Interviewer: Two sequences to begin with. The target is a putative ABC transporter permease protein of the FecCD family, from Pseudomonadota, possibly one domain of it: MVFKNHGSAVHNGQDCSSGYEFSENLLKNIAIQVKSSNFRKGKDWKAVMGGLPILISIDDEVFLRGVLSGEEKLNKDDVVIADVKLIQTIEQNKIVNNYRAVNVIEHKKSSQICTF
The starting antibody Fv, with its heavy-chain variable domain (HC) and light-chain variable domain (LC), is: VH: QVQLTESGPGLVAPSQSLSITCTVSGFSLTLNSMHWVRQPPGKGLEWLVVIERGGGADYNSALKSRLSISKDNSKSQVFLKMNSLQTDDTAMYYCARPGPNSYWGQGTTLTVSS VL: DIELTQSPATLSVTPGDSVSLSCRASQSVDEDLHWYQQKSHESPRLLIKYANLLESGIPSRFSGSGSGTDFTLSINSVETEDFGMYFCQQDYSDPYTFGGGTKLEIK

Here is the predicted structure of the unmutated complex.
Amino acid sequence: MVFKNHGSAVHNGQDCSSGYEFSENLLKNIAIQVKSSNFRKGKDWKAVMGGLPILISIDDEVFLRGVLSGEEKLNKDDVVIADVKLIQTIEQNKIVNNYRAVNVIEHKKSSQICTF
Amino acid sequence: QVQLTESGPGLVAPSQSLSITCTVSGFSLTLNSMHWVRQPPGKGLEWLVVIERGGGADYNSALKSRLSISKDNSKSQVFLKMNSLQTDDTAMYYCARPGPNSYWGQGTTLTVSS
Amino acid sequence: DIELTQSPATLSVTPGDSVSLSCRASQSVDEDLHWYQQKSHESPRLLIKYANLLESGIPSRFSGSGSGTDFTLSINSVETEDFGMYFCQQDYSDPYTFGGGTKLEIK
């Protein structure tokens, strides 16, 4: 189990009951297949990461603006390669995963994934 | 634990202004958007406003001229102001966190009456 | 604004019955349709997100279906704890809107 800010700034000294950020990890160069068909600012996107269905927010403002403006032609089933921040919190004694794409590296069209 | 707690004046006279505060714990306002939603007694839910992680806001257009939202990330507080109160603004006011795990406060009742 | 129309307004059932609640959007909201339960004197609780994804901690007797304009919340074998109000909500476009609700009550 990974602890962030262990023993420091903990409100009541009770890690399991605090509901605070439990762990934060940066996952580099992660392939994310997009399953959403409508993209909007501040909204989680449906995606698949390593076979796992997830909801992921996009924190790369430049990439997000490109998608929202139509300059980046992102479609369902396309793959986005990104650095993904995994933030784990404890909420009601369960570990909850929160995924955030913080740096989009590459956008691969779904047709291109099958070419070779 | 994730907690959202609304606090407000309870009773306000018509034409006055409302200020209510949402105090959150267990997550950061720099990582999450926050919404205000109201519910008149015995009626449905009405979305009021969102404040984004970066501080930008989008308002319900029907109420935009009377609403203002702000936040203090360091105090984990979100503030809603509503001007020119009418009796039909009487409702339960909720703050909410959207996301993979949605959380709502307990709500604070506003009664607009003489 | 996107109007969400829920039907029926009231649904009277006996525990053990299976029910379906309808939500119709005035224009397509894709899959950006969510279902909430609200019991008397409580805050809304998210049941189903993005039309068909069950929220963590919600019993498997709840399920959602639909896309575009027509959506359904299904409850298999209603339990006594399920009575209350059910709302659909869209976040496809601003302003976010809620349906008027369906009251699920004991017969």
């Amino acid at each position: 189990m990974v602890f962030k800010n262990h023993g420091s700034a903990v409100h009541n000294g009770q890690d399991c009951s605090s509901g605070y950020e439990f762990s934060e990890n940066l996952l580099k160069n992660i392939a994310i297949q997009v399953k959403s068909s409508n993209f909007r600012k501040g909204k989680d996107w449906k995606a698949v990461m390593g076979g796992l269905p997830i909801l992921i927010s996009i924190d790369d403002e430049v990439f997000l603006r490109g998608v929202l403006s139509g300059e980046e032609k992102l479609n369902k089933d396309d793959v986005v390669i990104a650095d993904v921040k995994l933030i784990q919190t404890i909420e009601q004694n369960k570990i909850v995963n929160n995924y955030r794409a913080v740096n989009v590296i590459e956008h691969k069209k779904s047709s291109q994934i099958c070419t070779f | 634990q994730v907690q959202l707690t609304e606090s407000g004046p309870g009773l306000v006279a018509p034409s006055q202004s409302l200020s209510i505060t949402c105090t959150v714990s267990g997550f950061s306002l720099t990582l999450n958007s926050m919404h205000w939603v109201r519910q008149p007694p015995g009626k449905g839910l009405e979305w009021l406003v969102v404040i984004e992680r970066g501080g930008g806001a989008d308002y319900n257009s029907a109420l935009k001229s009377r609403l203002s939202i702000s936040k203090d990330n360091s105090k984990s507080q979100v503030f809603l102001k509503m001007n020119s109160l009418q009796t039909d603004d009487t409702a339960m006011y909720y703050c909410a966190r959207p996301g993979p795990n949605s959380y709502w406060g307990q709500g604070t009742t506003l009664t607009v009456s003489s | 604004d996107i109007e969400l129309t829920q039907s029926p307004a009231t649904l009277s059932v006996t525990p053990g019955d299976s029910v379906s609640l309808s939500c119709r959007a005035s224009q397509s909201v894709d899959e950006d349709l969510h279902w909430y339960q609200q019991k008397s004197h409580e805050s809304p609780r998210l049941l189903i997100k993005y039309a068909n994804l069950l929220e963590s901690g919600i019993p498997s007797r709840f399920s959602g279906s639909g896309s575009g304009t027509d959506f359904t919340l299904s409850i298999n074998s209603v339990e006594t704890e399920d009575f209350g109000m059910y709302f659909c909500q869209q976040d496809y476009s601003d302003p976010y809107t809620f349906g008027g609700g369906t009251k699920l009550e004991i017969k």
Where on the target does this antibody sit?

Designer: Mostly on strands and the loops beside them. Target Lys46, Leu55, Ile87, Glu91, Val96 and Arg100 lie in strands, while Ser37, Asn38, Lys43 and Asp59 lie in loops. The surface mixes many positive charges with a few acids and some greasy patches. In the starting model, HC Arg97 forms a salt bridge with target Glu91, HC Val2 rests against that same residue, and HC Leu31 covers target Ile87. HC Arg53 sits against target Arg100, which has the same charge. On the other chain, LC Asp30 hydrogen-bonds to target Ser37 and LC Tyr50 lies on Lys46 and Leu55. Residues are numbered sequentially along each chain.

Interviewer: How firm is all this?

Designer: The structures and the verdicts on binding are both computed; no experiment stands behind either.

Interviewer: The first edit is HC Asn32 to Trp, in CDR-H1. What does it do?

Designer: It is a better predicted binder than the starting design, so Trp32 is carried forward. Asn32 has no lasting contact with the target, whereas Trp32 lies against target Val96. A large aromatic side chain probably suits that greasy residue better than a small polar one. The pose also shifts, and the backbone of HC Thr30 gains a hydrogen bond to target Arg100.

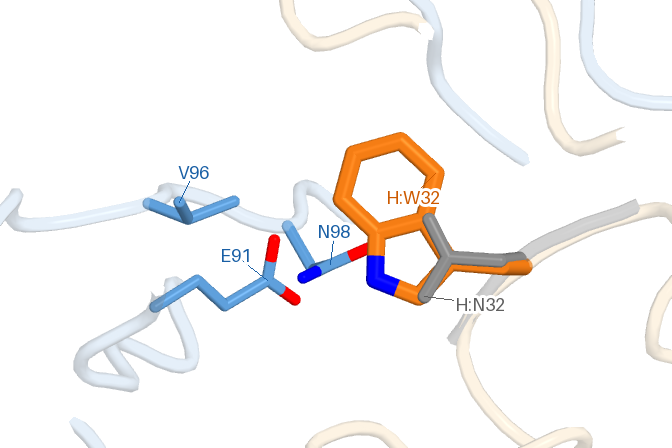
HC Asn32 to Trp beside target Glu91, Val96 and Asn98, with the old side chain in gray, the new one in orange and the target's residues in blue. Only one of the repeated predictions is pictured each time, with dashes for its possible hydrogen bonds; the text counts only contacts that most of the models share.

Interviewer: The next design makes three edits at once: HC Arg53 to Tyr in CDR-H2, HC Gly99 to Asn in CDR-H3 and LC Asp32 to Asn in CDR-L1. How does the trio fare?

Designer: Together they give a better predicted binder, and all three join the parent sequence. Arg53 has a salt bridge with target Asp44 but also sits close to the like-charged Arg100. Tyr53 instead rests on Lys43, Ser57 and Arg100, and hydrogen-bonds to Ser57 and Asp59. Asn99 reaches target Leu55, where Gly99 touches nothing. LC Asn32 gives up a salt bridge with target Lys46 and merely leans on it. Removing the clash of like charges may help, but this design alone can't divide the credit.

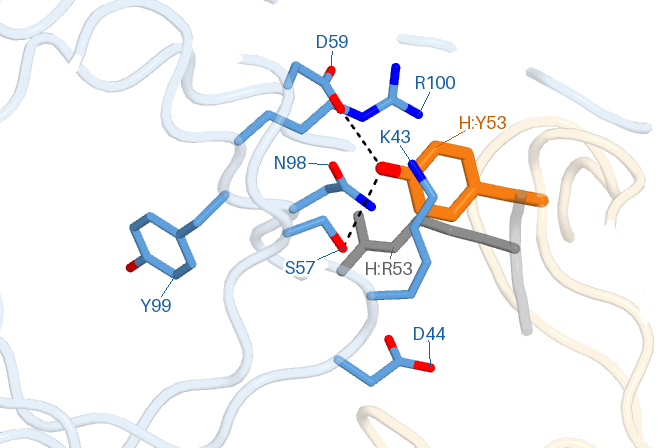
HC Arg53 to Tyr, with target Lys43, Asp44, Ser57, Asp59, Asn98, Tyr99 and Arg100.

Interviewer: Now HC Leu29 to Pro, also in CDR-H1. Does it touch the target?

Designer: This is a poorer predicted binder, and the parent sequence stands. Neither Leu29 nor Pro29 touches the target, so the edited side chain explains nothing directly. Its surroundings do change: the HC Thr30 backbone loses its hydrogen bond to target Arg100, and HC Val2 and HC Gln1 lose their contacts with Glu91 and Gln92. New hydrogen bonds appear elsewhere, including one from HC Tyr53 to Lys43, so the reason stays uncertain.

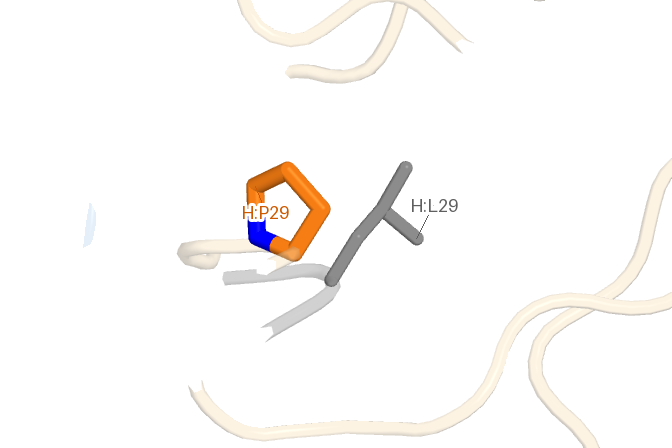
HC Leu29 to Pro, with no target residue close enough to be drawn.

Interviewer: HC Tyr103 to His, in CDR-H3?

Designer: A much poorer predicted binder, so Tyr103 stays. In the parent sequence it makes only light contact with target Glu91 and Gln92, which hardly accounts for so large a drop. With His103 the model no longer settles on a pose it trusts, so its new contacts can't be read. Histidine is smaller than tyrosine, and that size may matter here, but the contacts don't settle it.

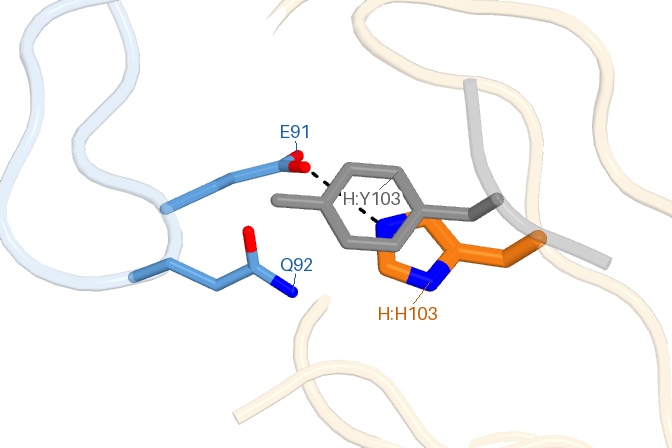
HC Tyr103 to His, with target Glu91 and Gln92.

Interviewer: HC Gly54 to Asp puts a negative charge in CDR-H2. What follows?

Designer: It is a much better predicted binder, and Asp54 enters the parent sequence. Gly54 has no lasting contact with the target; Asp54 forms a salt bridge with target Lys43. Opposite charges attract, which is the likely reason for the gain.

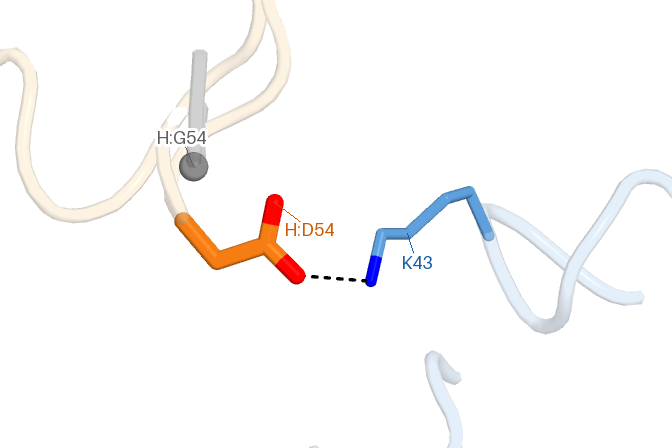
HC Gly54 to Asp, with target Lys43.

Interviewer: And on the light chain, LC Ser93 to Tyr in CDR-L3?

Designer: The prediction hardly moves, so the parent sequence is kept. Ser93 only grazes target Asn38, and Tyr93 finds no lasting contact at all. The extra size and aromatic ring seem to have nothing to work on here.

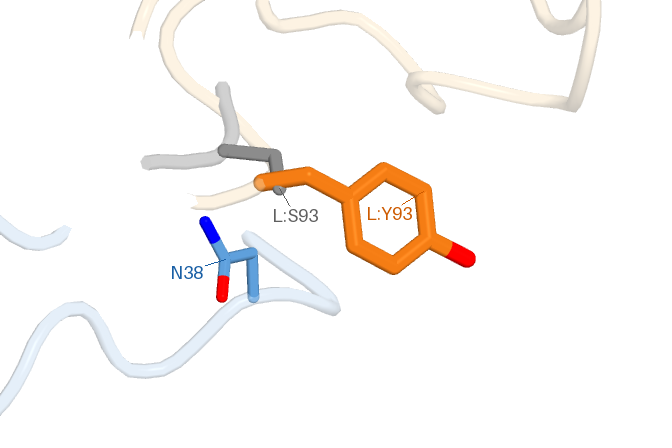
LC Ser93 to Tyr, with target Asn38.

Interviewer: Another three-part design: HC Trp32 to Tyr, HC Tyr53 to Arg and HC Asn99 to Gly.

Designer: As a set, they make a much poorer predicted binder, and none is kept. Trp32 covers target Val96, Asn97 and Asn98, while Tyr32 keeps just a hydrogen bond to Asn98. Arg53 gains a salt bridge with Asp59 but returns to the like-charged Arg100 and loses Lys43 and Ser57. Gly99 loses Leu55. The pose shifts as well, and HC Glu52 comes away from Lys43. Less contact area and the like charges may both contribute, though this design can't apportion the blame.

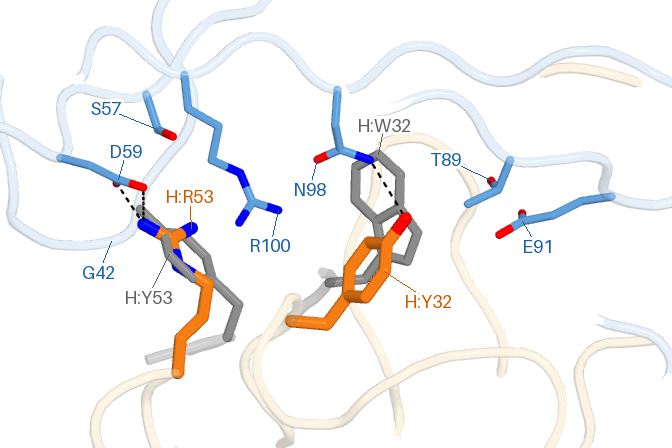
HC Tyr53 to Arg and HC Trp32 to Tyr, with target Gly42, Ser57, Asp59, Thr89, Glu91, Asn98 and Arg100.

Interviewer: What about HC Asn99 to Gly on its own?

Designer: Alone, it is a poorer predicted binder, so Asn99 remains. Asn99 rests against target Leu55, and glycine has no side chain to do so. The pose also shifts: HC Val2 leaves Glu91, and HC Trp32 leaves Asn97 and Asn98. HC Glu52 gains a salt bridge with target Arg40, yet the prediction still falls. The missing side chain is a plausible cause, directly or through that shift.

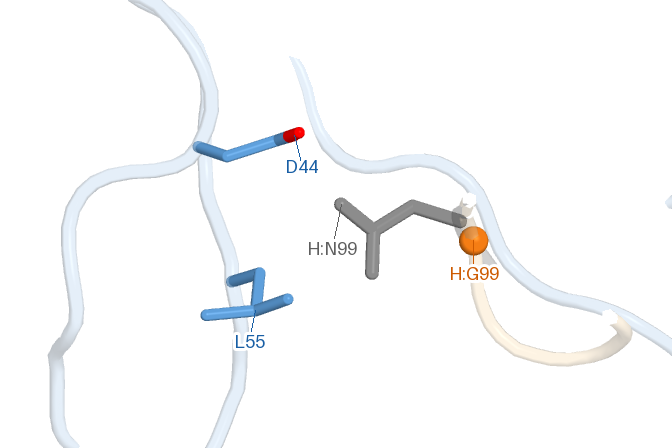
HC Asn99 to Gly, with target Asp44 and Leu55.

Interviewer: LC Ser56 to Ile, in CDR-L2, swaps a polar side chain for a greasy one. Does that matter?

Designer: Not noticeably: it is as good a predicted binder as the parent sequence, which is retained. Ser56 hydrogen-bonds to target Lys94, while Ile56 simply lies against it. The lost polar contact may have been worth little, or the greasy one may make up for it.

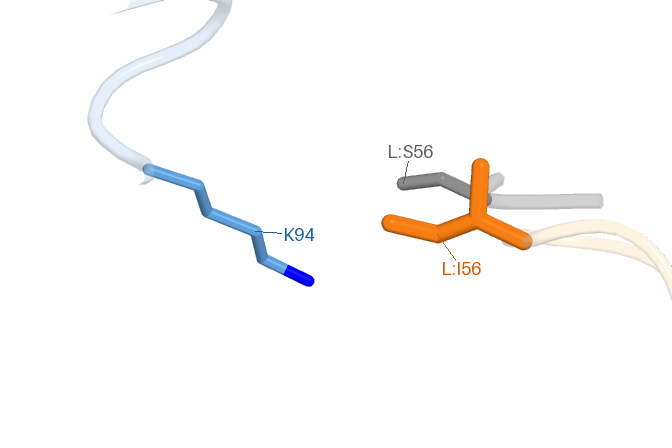
LC Ser56 to Ile, with target Lys94.

Interviewer: LC Tyr92 to Lys, in CDR-L3?

Designer: Predicted binding stays about level, and the parent sequence carries on. Tyr92 lies against target Asn38 and bonds to it through its own backbone. The Lys92 side chain hydrogen-bonds to the backbone of Ser37, and its backbone pairs with that of Phe39. The pose shifts, costing LC Glu31 its salt bridge with Lys46 while HC Glu52 gains one with Arg40. Losses and gains may roughly cancel.

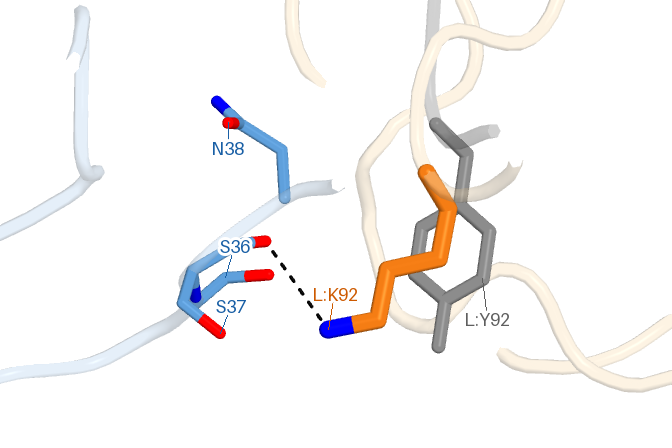
LC Tyr92 to Lys, with target Ser36, Ser37 and Asn38.

Interviewer: LC Tyr50 to Ser removes a large ring from CDR-L2. How does that come out?

Designer: It is neither a better nor a poorer predicted binder, and Tyr50 stays in the parent sequence. Tyr50 covers target Lys46 and Leu55; the much smaller Ser50 just brushes Lys46. The salt bridge from LC Glu31 to Lys46 goes too, while HC Glu52 gains one with Arg40. That new charge pair may offset the loss, but the contacts don't prove it.

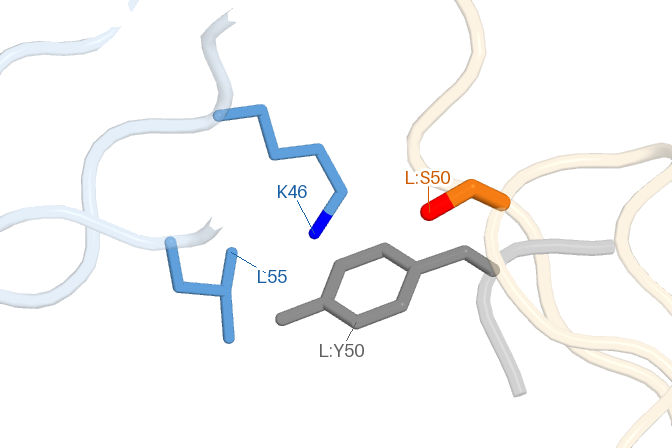
LC Tyr50 to Ser, with target Lys46 and Leu55.

Interviewer: HC Glu52 to Asp, in CDR-H2, keeps the charge but shortens the side chain.

Designer: The change is too small to call, so the parent sequence is unchanged. Both Glu52 and Asp52 lie against target Lys43, and with Asp52 in place HC Asp58 also forms a salt bridge with Arg40. Keeping the negative charge beside a lysine probably explains why so little changes.

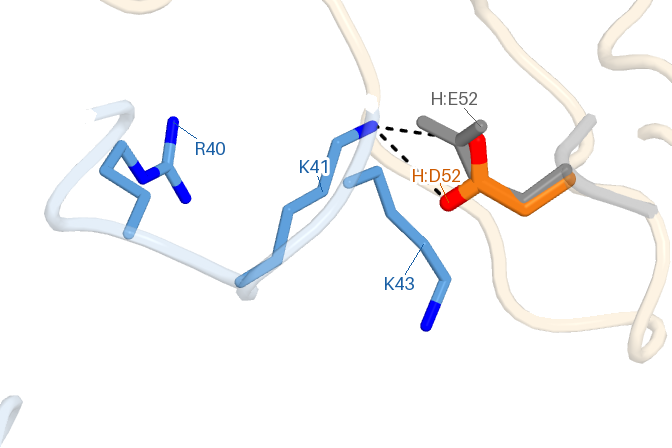
HC Glu52 to Asp, with target Arg40, Lys41 and Lys43.

Interviewer: HC Tyr53 to Arg, this time by itself?

Designer: It is a poorer predicted binder, and Tyr53 is retained. Tyr53 spreads over target Lys43, Ser57, Asp59 and Arg100, with a hydrogen bond to Asp59. Arg53 makes a salt bridge with Asp59 and a hydrogen bond to Ser57, but loses Lys43 and again sits near Arg100. Repulsion between the two arginines likely outweighs the new salt bridge.

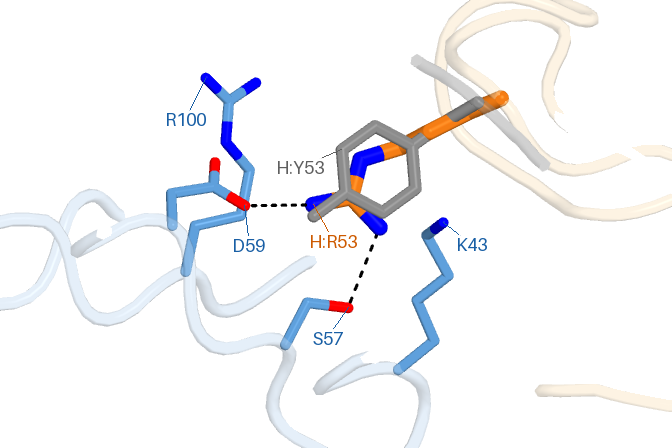
HC Tyr53 to Arg, with target Lys43, Ser57, Asp59 and Arg100.

Interviewer: Three edits again: HC Gly26 to Leu in CDR-H1, HC Arg97 to His in CDR-H3 and LC Asn32 to Ile in CDR-L1.

Designer: The combination is a much poorer predicted binder, and the parent sequence holds. Gly26 shares a backbone-to-backbone hydrogen bond with target Ser18; Leu26 loses it and only skims Ser18 and its neighbours. Arg97 has a salt bridge with Glu91, and His97 has no lasting contact. LC Ile32 actually rests more firmly on Lys46 than Asn32 does. Losing the salt bridge is a reasonable suspect, but the three edits can't be separated.

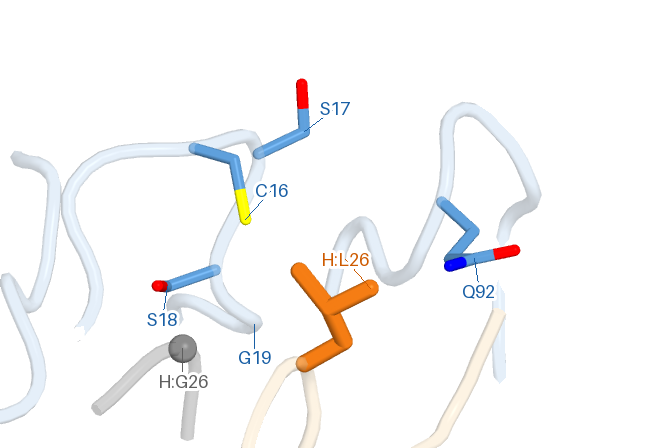
HC Gly26 to Leu, with target Cys16, Ser17, Ser18, Gly19 and Gln92.

Interviewer: HC Tyr103 to Ser?

Designer: A much poorer predicted binder, so Tyr103 stays put. Its light touch on target Glu91 and Gln92 vanishes with Ser103. The pose shifts, HC Trp32 leaves Asn97, and HC Pro100 moves from Val96 to Leu55. Like histidine, serine is smaller than tyrosine, so a need for bulk fits both results, though the contacts alone don't explain such a large effect.

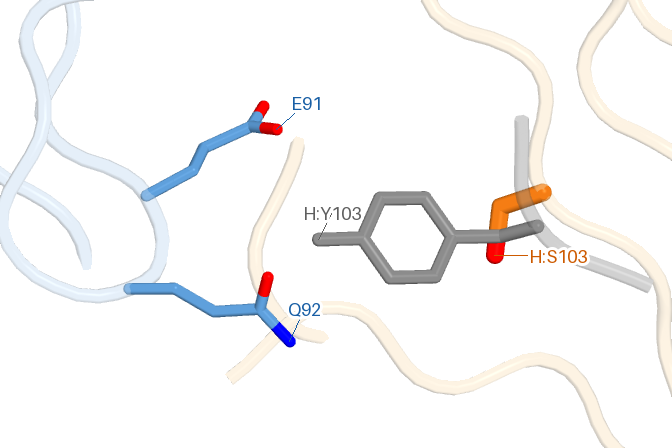
HC Tyr103 to Ser, with target Glu91 and Gln92.

Interviewer: And LC Ser56 to Thr?

Designer: Predicted binding is essentially unchanged, and Ser56 is kept. Its hydrogen bond to target Lys94 gives way to a faint contact from Thr56. As with isoleucine, losing that bond makes no visible difference, so it probably contributes little.

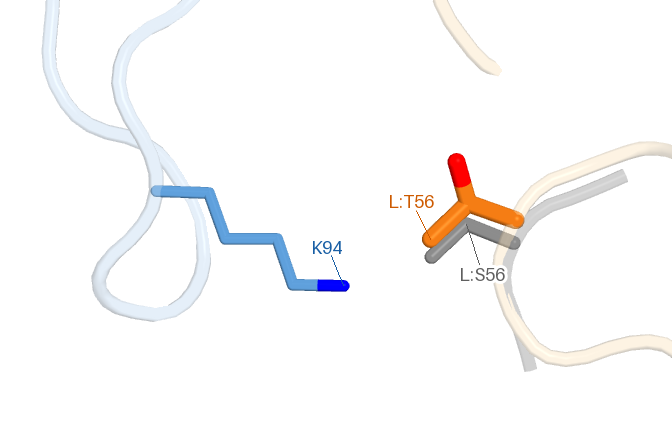
LC Ser56 to Thr, with target Lys94.

Interviewer: Which design ends up best overall?

Designer: The one with HC Asn32 to Trp, HC Arg53 to Tyr, HC Gly54 to Asp, HC Gly99 to Asn and LC Asp32 to Asn. It is a much better predicted binder than the starting design, and the model is confident in its interface. Its sequence is: VH: QVQLTESGPGLVAPSQSLSITCTVSGFSLTLWSMHWVRQPPGKGLEWLVVIEYDGGADYNSALKSRLSISKDNSKSQVFLKMNSLQTDDTAMYYCARPNPNSYWGQGTTLTVSS VL: DIELTQSPATLSVTPGDSVSLSCRASQSVDENLHWYQQKSHESPRLLIKYANLLESGIPSRFSGSGSGTDFTLSINSVETEDFGMYFCQQDYSDPYTFGGGTKLEIK

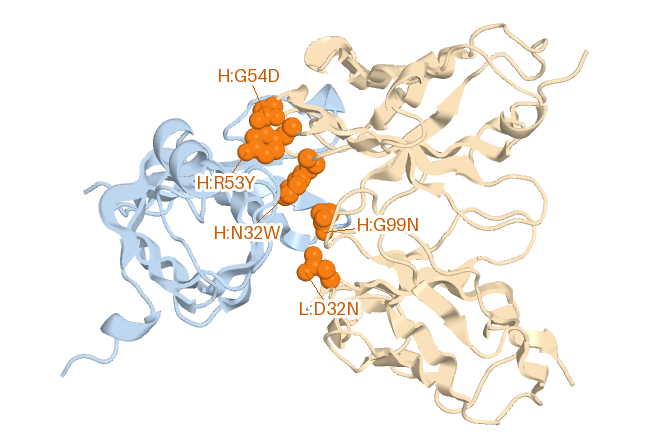
The whole final complex, target in pale blue and binder in pale orange, with the side chains that differ from the start as orange spheres.

Interviewer: So what does this target want from a binder?

Designer: The predictions favor a heavy chain that does most of the work. At HC 32 they favor a broad aromatic, Trp, over target Val96, Asn97 and Asn98; Tyr there was tried only alongside other edits, so its own effect is unknown. At HC 53 they favor Tyr, which covers Lys43, Ser57, Asp59 and Arg100 without adding positive charge. At HC 54 they favor Asp, paired with Lys43, and at HC 52 either acid serves beside that lysine. HC 99 needs a side chain that reaches Leu55, as Asn does and Gly can't. HC 103 should stay Tyr, even though its contacts don't show why.

Interviewer: And what should a designer avoid?

Designer: Arginine at HC 53, beside target Arg100, and proline at HC 29. Changing HC Gly26 or HC Arg97 looks risky, since Arg97 pairs with Glu91, but those two were edited only together, along with LC 32. The value of Asn at LC 32 is likewise unresolved. The other light-chain positions tested, 50, 56, 92 and 93, tolerate the edits tried with little predicted change, so they seem to offer freedom more than gain. In short, the predictions favor acids facing the target's lysines, aromatics spread over its mixed strand surface, and no extra positive charge near Arg100.